Student: Which surface of the target, a Bacteroidota thioredoxin, does this 90-residue minibinder cover?
The target sequence is MDIKKFWDEAVTYNEYLRHAGEILGNPRNQQDVDYLEYYKLGIQRMNRMSEKYLPNEKQVETLAQKNFKGRILIISEAWCGDASQAIPVVVKFFEQYEVRITYRDQEPSLIDDFLTNGGKSIPIILFLDEDFNVIGQWGPRPAHGKELLNKYKNDPENYTKDDFYHELQVYYARNKGYDTIEELLEIIPSGK
The starting binder is MKLTIKEVIEKLKKLFEEYSENPDSSEEDFKKEFKKIIDQLDLSKEDKEILAEVFGDPFAMYLFSPHPLDPEEKERLYNVLEKILKMMEK

Here is the predicted structure of the unmutated complex.
């Protein structure tokens, strides 16, 4: 898969938000119509997180010590709940770097090379070196989010899908991106 | 005076019903009333803000259904909220 081609065609966060707003005002097809409330909530959550998120000082120091020289490419869709909680944090924390977004549902899609247990789960966050080699991959959720999903899968009668979705949102609201950045920093290679 | 979780859930059920049944109701009035009800819990300011963010939007309660929730589905969501409030009280 030609990563540089996807990077060159990828959009900025501001373009990503603008495109979501355009879909909300003028849906292109029946899928957009069906997803309008998801797009609306996603935009609200991304804007709220962008306003409220403050980078942690120790995490900023860790990034500086990593001496990372590359770029960040995210596979996402604006209707995705997990992505709405991760992307604004990543964009702000890595504001000194180039961060771009490629769409999961575009054709062709980069997601086919980055499946999660055979599924097209998003967001997927890729760290690219200066030659556009993938040197790190993260997603779609922090470890605690994965624990909540497994709790649902292991006991759906007593911990339902609704329990999982709402507790996940409470977790994101409380954690405010701290765990996401911690995990991303572990993936970035030190120096070199 | 602080209310119990059960008393707050009953107030939230009434708020939701009033919003759903009244075409003149506004999203902003719902958010305002939601905050007033949540303020009656003995929770931290941060936890109250989290509750308002996650549950204080009338559309957030419907996100996982493309259709208006029936009474049984609504009861399941209220049970989820009750579980979360108990968890926050700890």
């Amino acid at each position: 898969m030609d990563i540089k081609k996807f990077w060159d065609e990828a959009v900025t966060y501001n373009e990503y938000l603008r495109h979501a707003g355009e879909i909300l005002g003028n849906p292109r097809n029946q899928q957009d119509v069906d997803y309008l409330e998801y797009y609306k909530l996603g935009i609200q959550r991304m804007n709220r997180m962008s306003e409220k998120y403050l980078p942690n000082e120790k995490q900023v120091e860790t990034l500086a010590q990593k001496n990372f020289k590359g770029r960040i490419l995210i596979i996402s869709e604006a209707w995705c709940g997990d992505a709405s909680q991760a992307i604004p944090v990543v964009v702000k924390f890595f504001e000194q770097y180039e961060v771009r977004i490629t769409y999961r549902d575009q054709e062709p899609s980069l997601i086919d090379d980055f499946l999660t247990n055979g599924g097209k789960s998003i967001p997927i966050i890729l760290f690219l070196d200066e030659d556009f080699n993938v040197i790190g991959q993260w997603g779609p959720r922090p470890a605690h989010g994965k624990e909540l999903l497994n709790k649902y899968k292991n006991d759906p009668e007593n911990y339902t899908k609704d329990d999982f979705y709402h507790e996940l949102q409470v977790y994101y609201a409380r954690n405010k991106g701290y765990d996401t950045i911690e995990e991303l920093l572990e993936i970035i290679p030190s120096g070199k | 005076m602080k209310l119990t979780i059960k008393e707050v859930i009953e107030k939230l059920k009434k708020l939701f019903e009033e919003y759903s049944e009244n075409p003149d109701s506004s999203e902003e009035d719902f958010k305002k009333e939601f905050k007033k009800i949540i303020d009656q819990l003995d929770l931290s300011k941060e936890d109250k803000e989290i509750l308002a963010e996650v549950f204080g939007d009338p559309f957030a309660m419907y996100l996982f259904s493309p259709h208006p929730l029936d009474p049984e589905e609504k009861e399941r969501l209220y049970n989820v909220l009750e579980k979360i409030l108990k968890m926050m009280e700890k």

Tutor: A mostly helical face, where charged side chains surround a few nonpolar ones. The binder meets it mainly with helices 3 and 4. All structures and binding outcomes here are computed, not measured.

Student: Each step alters the parent sequence, the best binder so far. How should V80→S, in helix 4, rank against it?

Tutor: Far above, in predicted binding. Valine lies against target D162, D163 and H166, while serine hydrogen-bonds to D163 and H166, so a small hydroxyl probably suits this polar patch better. Binder E46 and E53 also gain salt bridges to target K176 and R48. V80→S joins the parent sequence.

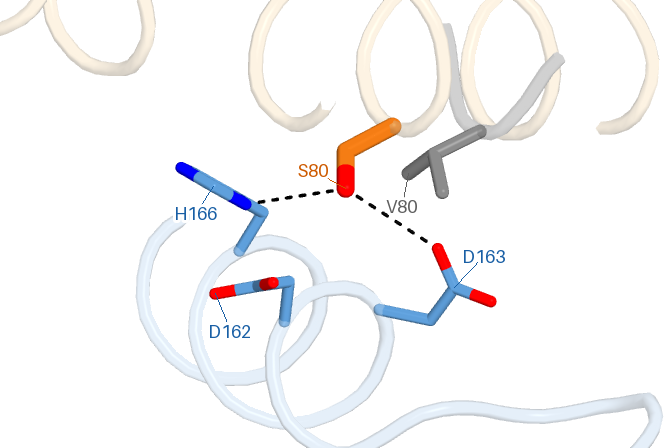
V80→S beside target D162, D163 and H166, with the old side chain gray, the new one orange and target residues blue. The close-ups each come from a single predicted structure, whose polar contacts are dashed; the description keeps to bonds found in a majority of the models.

Student: Does H67→N, in a loop, leave binding unchanged?

Tutor: No, predicted binding goes down. Histidine hydrogen-bonds to target E37, but asparagine finds no lasting partner here. The binder shifts, and its D57 loses a salt bridge to target R48, which may contribute. H67 stays.

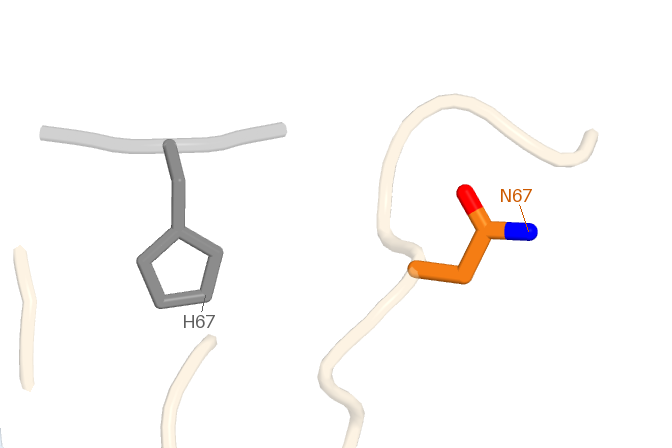
H67→N, with the old binder laid onto the new pose and no target residue close enough to draw.

Student: Is D47→H in helix 3, with R76→H and M87→H in helix 4, a gain-of-binding variant?

Tutor: No, it is predicted to lose heavily. In the parent sequence, D47 and R76 form salt bridges with target R174 and D162, and M87 rests against target E167. Mostly neutral histidine would replace those charges poorly, but the variant's placement is too uncertain to assign blame.

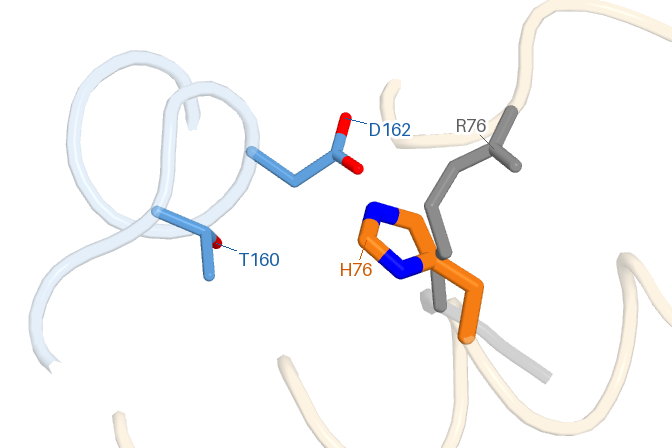
R76→H near target T160 and D162, with the variant laid onto the parent's pose.

Student: Is it fair to say that E27→Y, in helix 2, outperforms the parent sequence?

Tutor: No, computed performance is on par. Glutamate's salt bridge with target K40 gives way to tyrosine lying against that lysine, apparently an even trade. E27 stays.

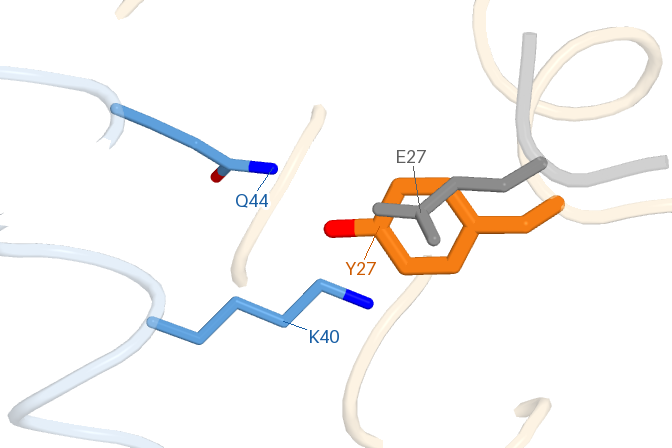
E27→Y beside target K40 and Q44.

Student: Is the variant with D57→L in helix 3, P66→N in the loop and K83→H in helix 4 predicted to bind better?

Tutor: No, predicted worse. Leucine touches target L41 but gives up the bridge to R48. Histidine lies against target Y159 and D163 without lysine's bridge to D163. Neither residue at binder position 66 makes lasting contact. The lost charge pairs are plausible causes, though their effects cannot be separated.

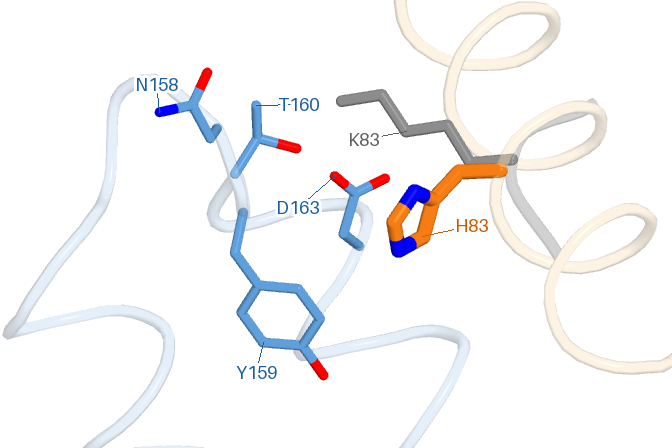
K83→H near target N158, Y159, T160 and D163.

Student: True or false: D57→Q with I84→T and M87→A, both in helix 4, would outperform the parent sequence.

Tutor: False, it is expected to underperform badly. Glutamine meets target L41 instead of pairing with R48. Threonine only grazes target E167 and V170, which isoleucine covers, and alanine loses methionine's contact with E167. Binder R76 also loses its bridge to target D162. Thinner packing and lost charge pairs probably add up.

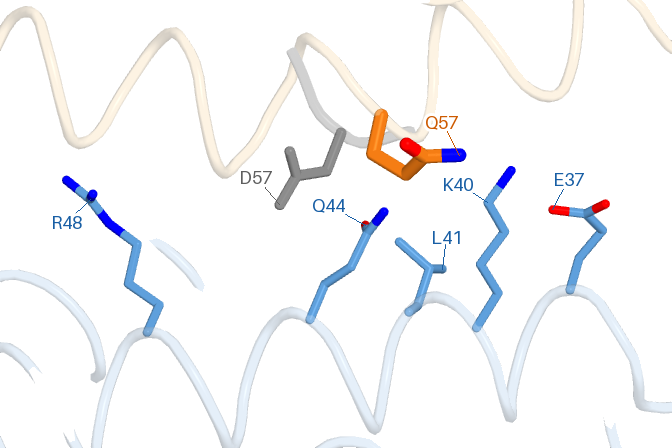
D57→Q near target E37, K40, L41, Q44 and R48.

Student: Where does E27→K with R76→Q and, in helix 3, I50→Y rank?

Tutor: Far below the parent sequence in predicted binding, with no reliable placement. Lysine would face target K40 with a like charge, and glutamine cannot form a salt bridge with target D162. Tyrosine may crowd the patch that I50 fits, target V170, A173 and R174. Any of these could matter.

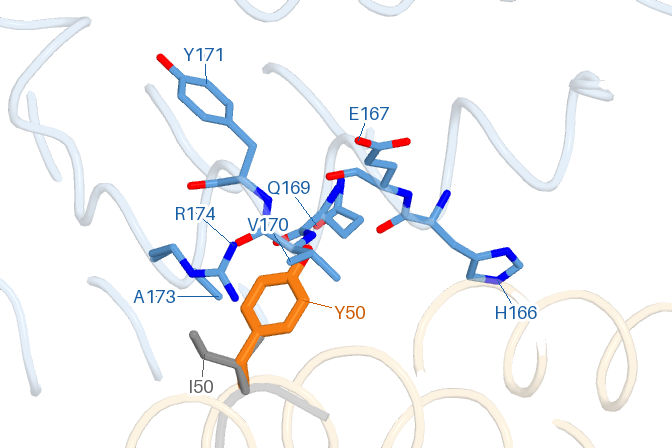
I50→Y near target V170, A173, R174 and their neighbors, with the variant laid onto the parent's pose.

Student: Does I84→V leave binding unchanged?

Tutor: Yes, about unchanged in the prediction. Isoleucine sits against target E167 and V170, while the shorter valine just brushes H166 and V170. Slightly looser packing seems tolerable here, but I84 stays.

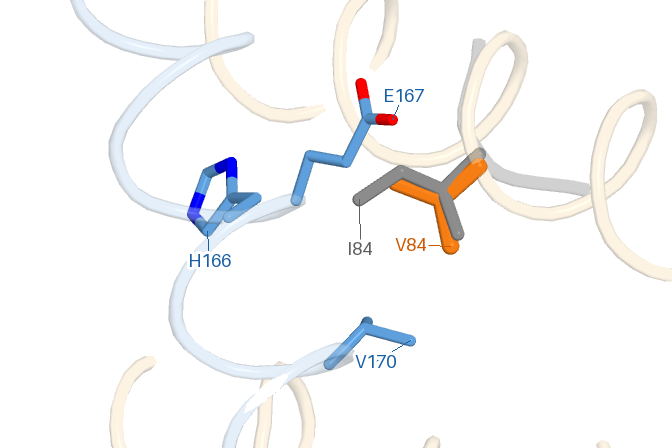
I84→V beside target H166, E167 and V170.

Student: Should E27→D with E46→D and D47→W, both in helix 3, count as gaining binding?

Tutor: No, the computed loss is large. Binder D27 keeps the bridge to target K40, but the shortened D46 no longer holds target K176. Tryptophan lies against target V170 and R174 without aspartate's salt bridge. Added bulk seemingly fails to make up for the lost pairing, though no substitution is isolated.

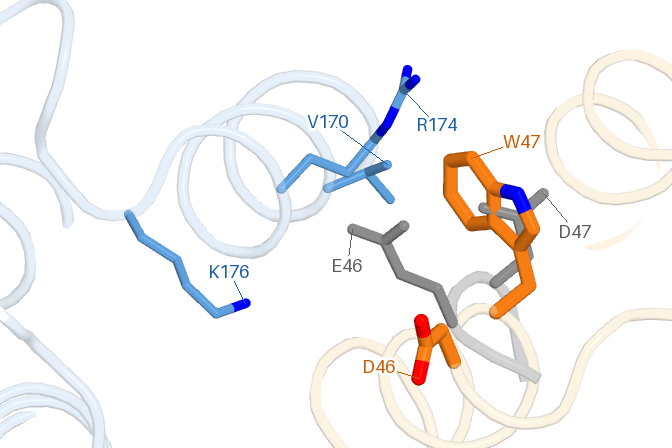
D47→W and E46→D near target V170, R174 and K176.

Student: Does V54→N in helix 3, with L69→N in the loop and S80→H, outperform the parent sequence?

Tutor: No, it underperforms by a wide predicted margin, and where it would sit is unclear. Asparagine puts a polar group where valine meets target Q169 and V170, and histidine may be too large for serine's niche by target D163 and H166. L69 has no lasting target contact to lose. These explanations remain guesses.

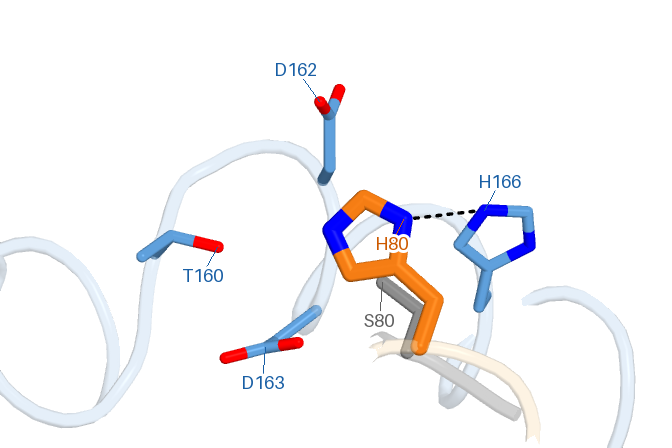
S80→H near target T160, D162, D163 and H166.

Student: Is V54→K with F55→Y and D57→E, all in helix 3, the better binder?

Tutor: No, predicted far worse, without a dependable bound structure. Lysine brings charge to the nonpolar contact with target V170, tyrosine adds a hydroxyl to the ring beside target H166, and glutamate lengthens the partner of target R48. Both variants that make position 54 polar fare badly, which is suggestive, but each carries other substitutions.

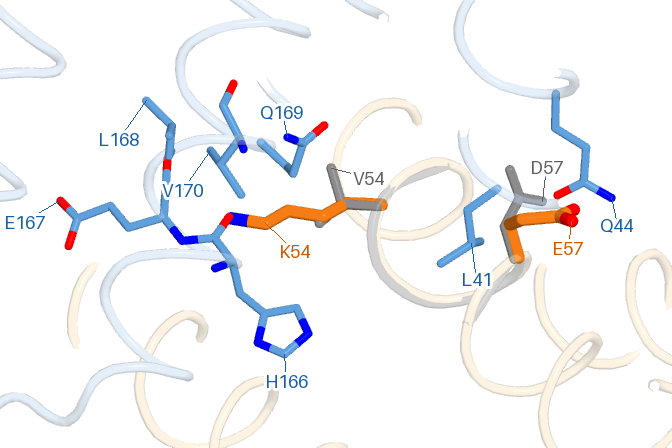
V54→K and D57→E near target L41, Q44 and H166 through V170, with the variant laid onto the parent's pose.

Student: True or false: M61→I, in helix 3, would beat the parent sequence.

Tutor: False, it is modelled to bind worse. Methionine reaches target E37, whereas isoleucine makes no lasting contact. The binder moves, losing its bridges from E46 and E53 and the contact of I50 with target V170. Methionine's reach may help steady this arrangement, so it stays.

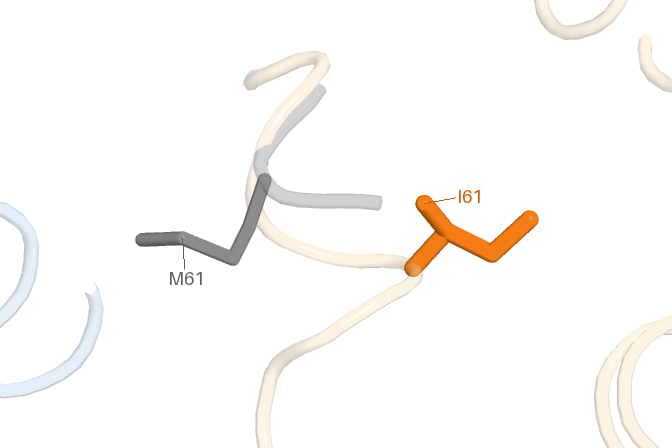
M61→I, with the old binder laid onto the new pose and no target residue near enough to show.

Student: How should L69→F rank?

Tutor: Below the parent sequence in predicted binding. Neither side chain touches the target consistently, so direct contacts do not explain it. The binder shifts, with E46 and D57 losing their bridges and M61 leaving target E37, suggesting an indirect effect through the loop.

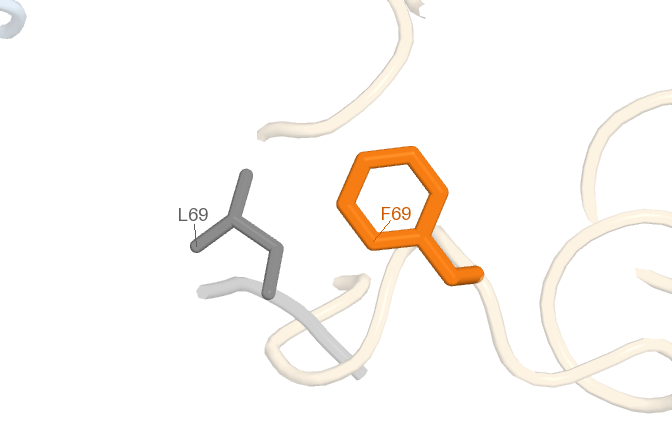
L69→F, with the old binder laid onto the new pose and no target residue within drawing range.

Student: Does P58→L in helix 3, with L77→K and M87→K in helix 4, leave binding unchanged?

Tutor: No, predicted binding goes up sharply. Binder K77 bridges to target D162, where leucine meets H166. K87 turns methionine's contact with target E167 into a salt bridge, despite target K151 nearby. L58 only skims target L41, which proline rests against, along with R45 and H166. Elsewhere, binder K31 gains a hydrogen bond to target Q44, while E46 loses its bridge. Matching the acidic patch plausibly helps, but the credit belongs to the set, and all three enter the parent sequence.

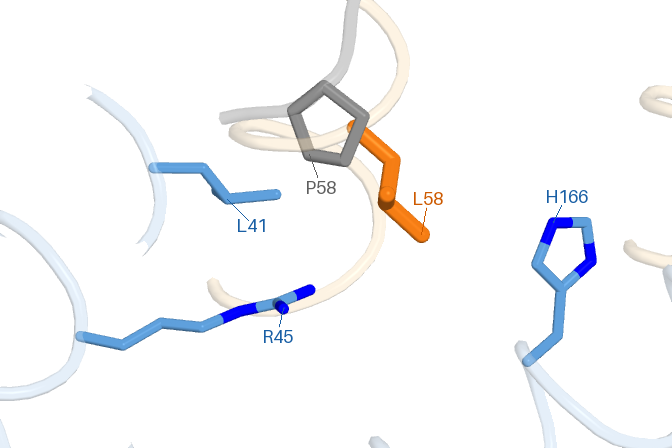
P58→L near target L41, R45 and H166.

Student: Is A52→F in helix 3, with M61→V and H67→N, a gain-of-binding variant?

Tutor: No, it is predicted to be neutral. Binder position 52 makes no lasting contact either way. Valine keeps target E37 and L41, exchanging Y38 for K40. Histidine now hardly reaches target E37, while asparagine hydrogen-bonds to it and to the V33 backbone, so the effect of H67→N seems to depend on context. Binder K31 and E53 lose their links to target Q44 and K52, perhaps offsetting that. The parent sequence stands.

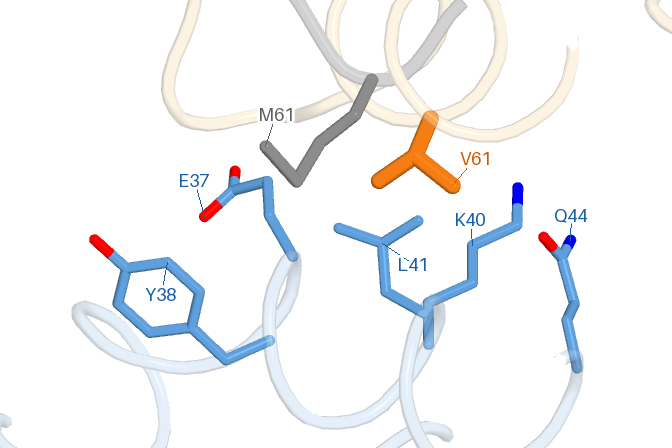
M61→V near target E37, Y38, K40, L41 and Q44.

Student: Which design comes out best overall?

Tutor: The one carrying P58→L, L77→K, V80→S and M87→K, predicted to bind far better than the start, with a confidently modelled interface.
Its sequence is MKLTIKEVIEKLKKLFEEYSENPDSSEEDFKKEFKKIIDQLDLSKEDKEILAEVFGDLFAMYLFSPHPLDPEEKERKYNSLEKILKKMEK

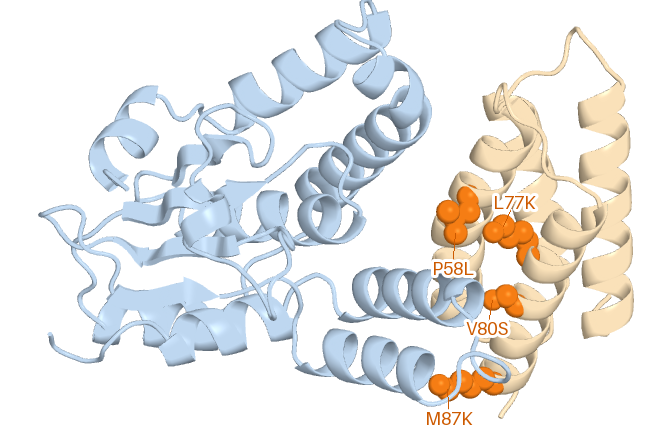
The final complex, with the target pale blue, the binder pale orange and side chains that differ from the start as orange spheres.

Student: What does this target want from a binder?

Tutor: The predictions favor matched charges around a compact nonpolar center. On helix 4, that means a small hydrogen-bonding serine at 80 for target D163 and H166, the clearest single gain, and lysines at 77, 83 and 87 facing target D162, D163 and E167. On helix 3, they favor acids at 47 for target R174 and at 53 and 57 for target R48. Nonpolar binder I50, V54 and F55 cover the area around target V170, and M61 reaches target E37, Y38 and L41. Binder positions 27 and 84 allow some latitude.

The predictions argue against removing several salt bridges at once, and against bulk at binder positions 47, 50 or 80 or polarity at 54, though that evidence comes from combined substitutions. Loop changes also need care, since even a residue without target contacts can shift the modelled binder.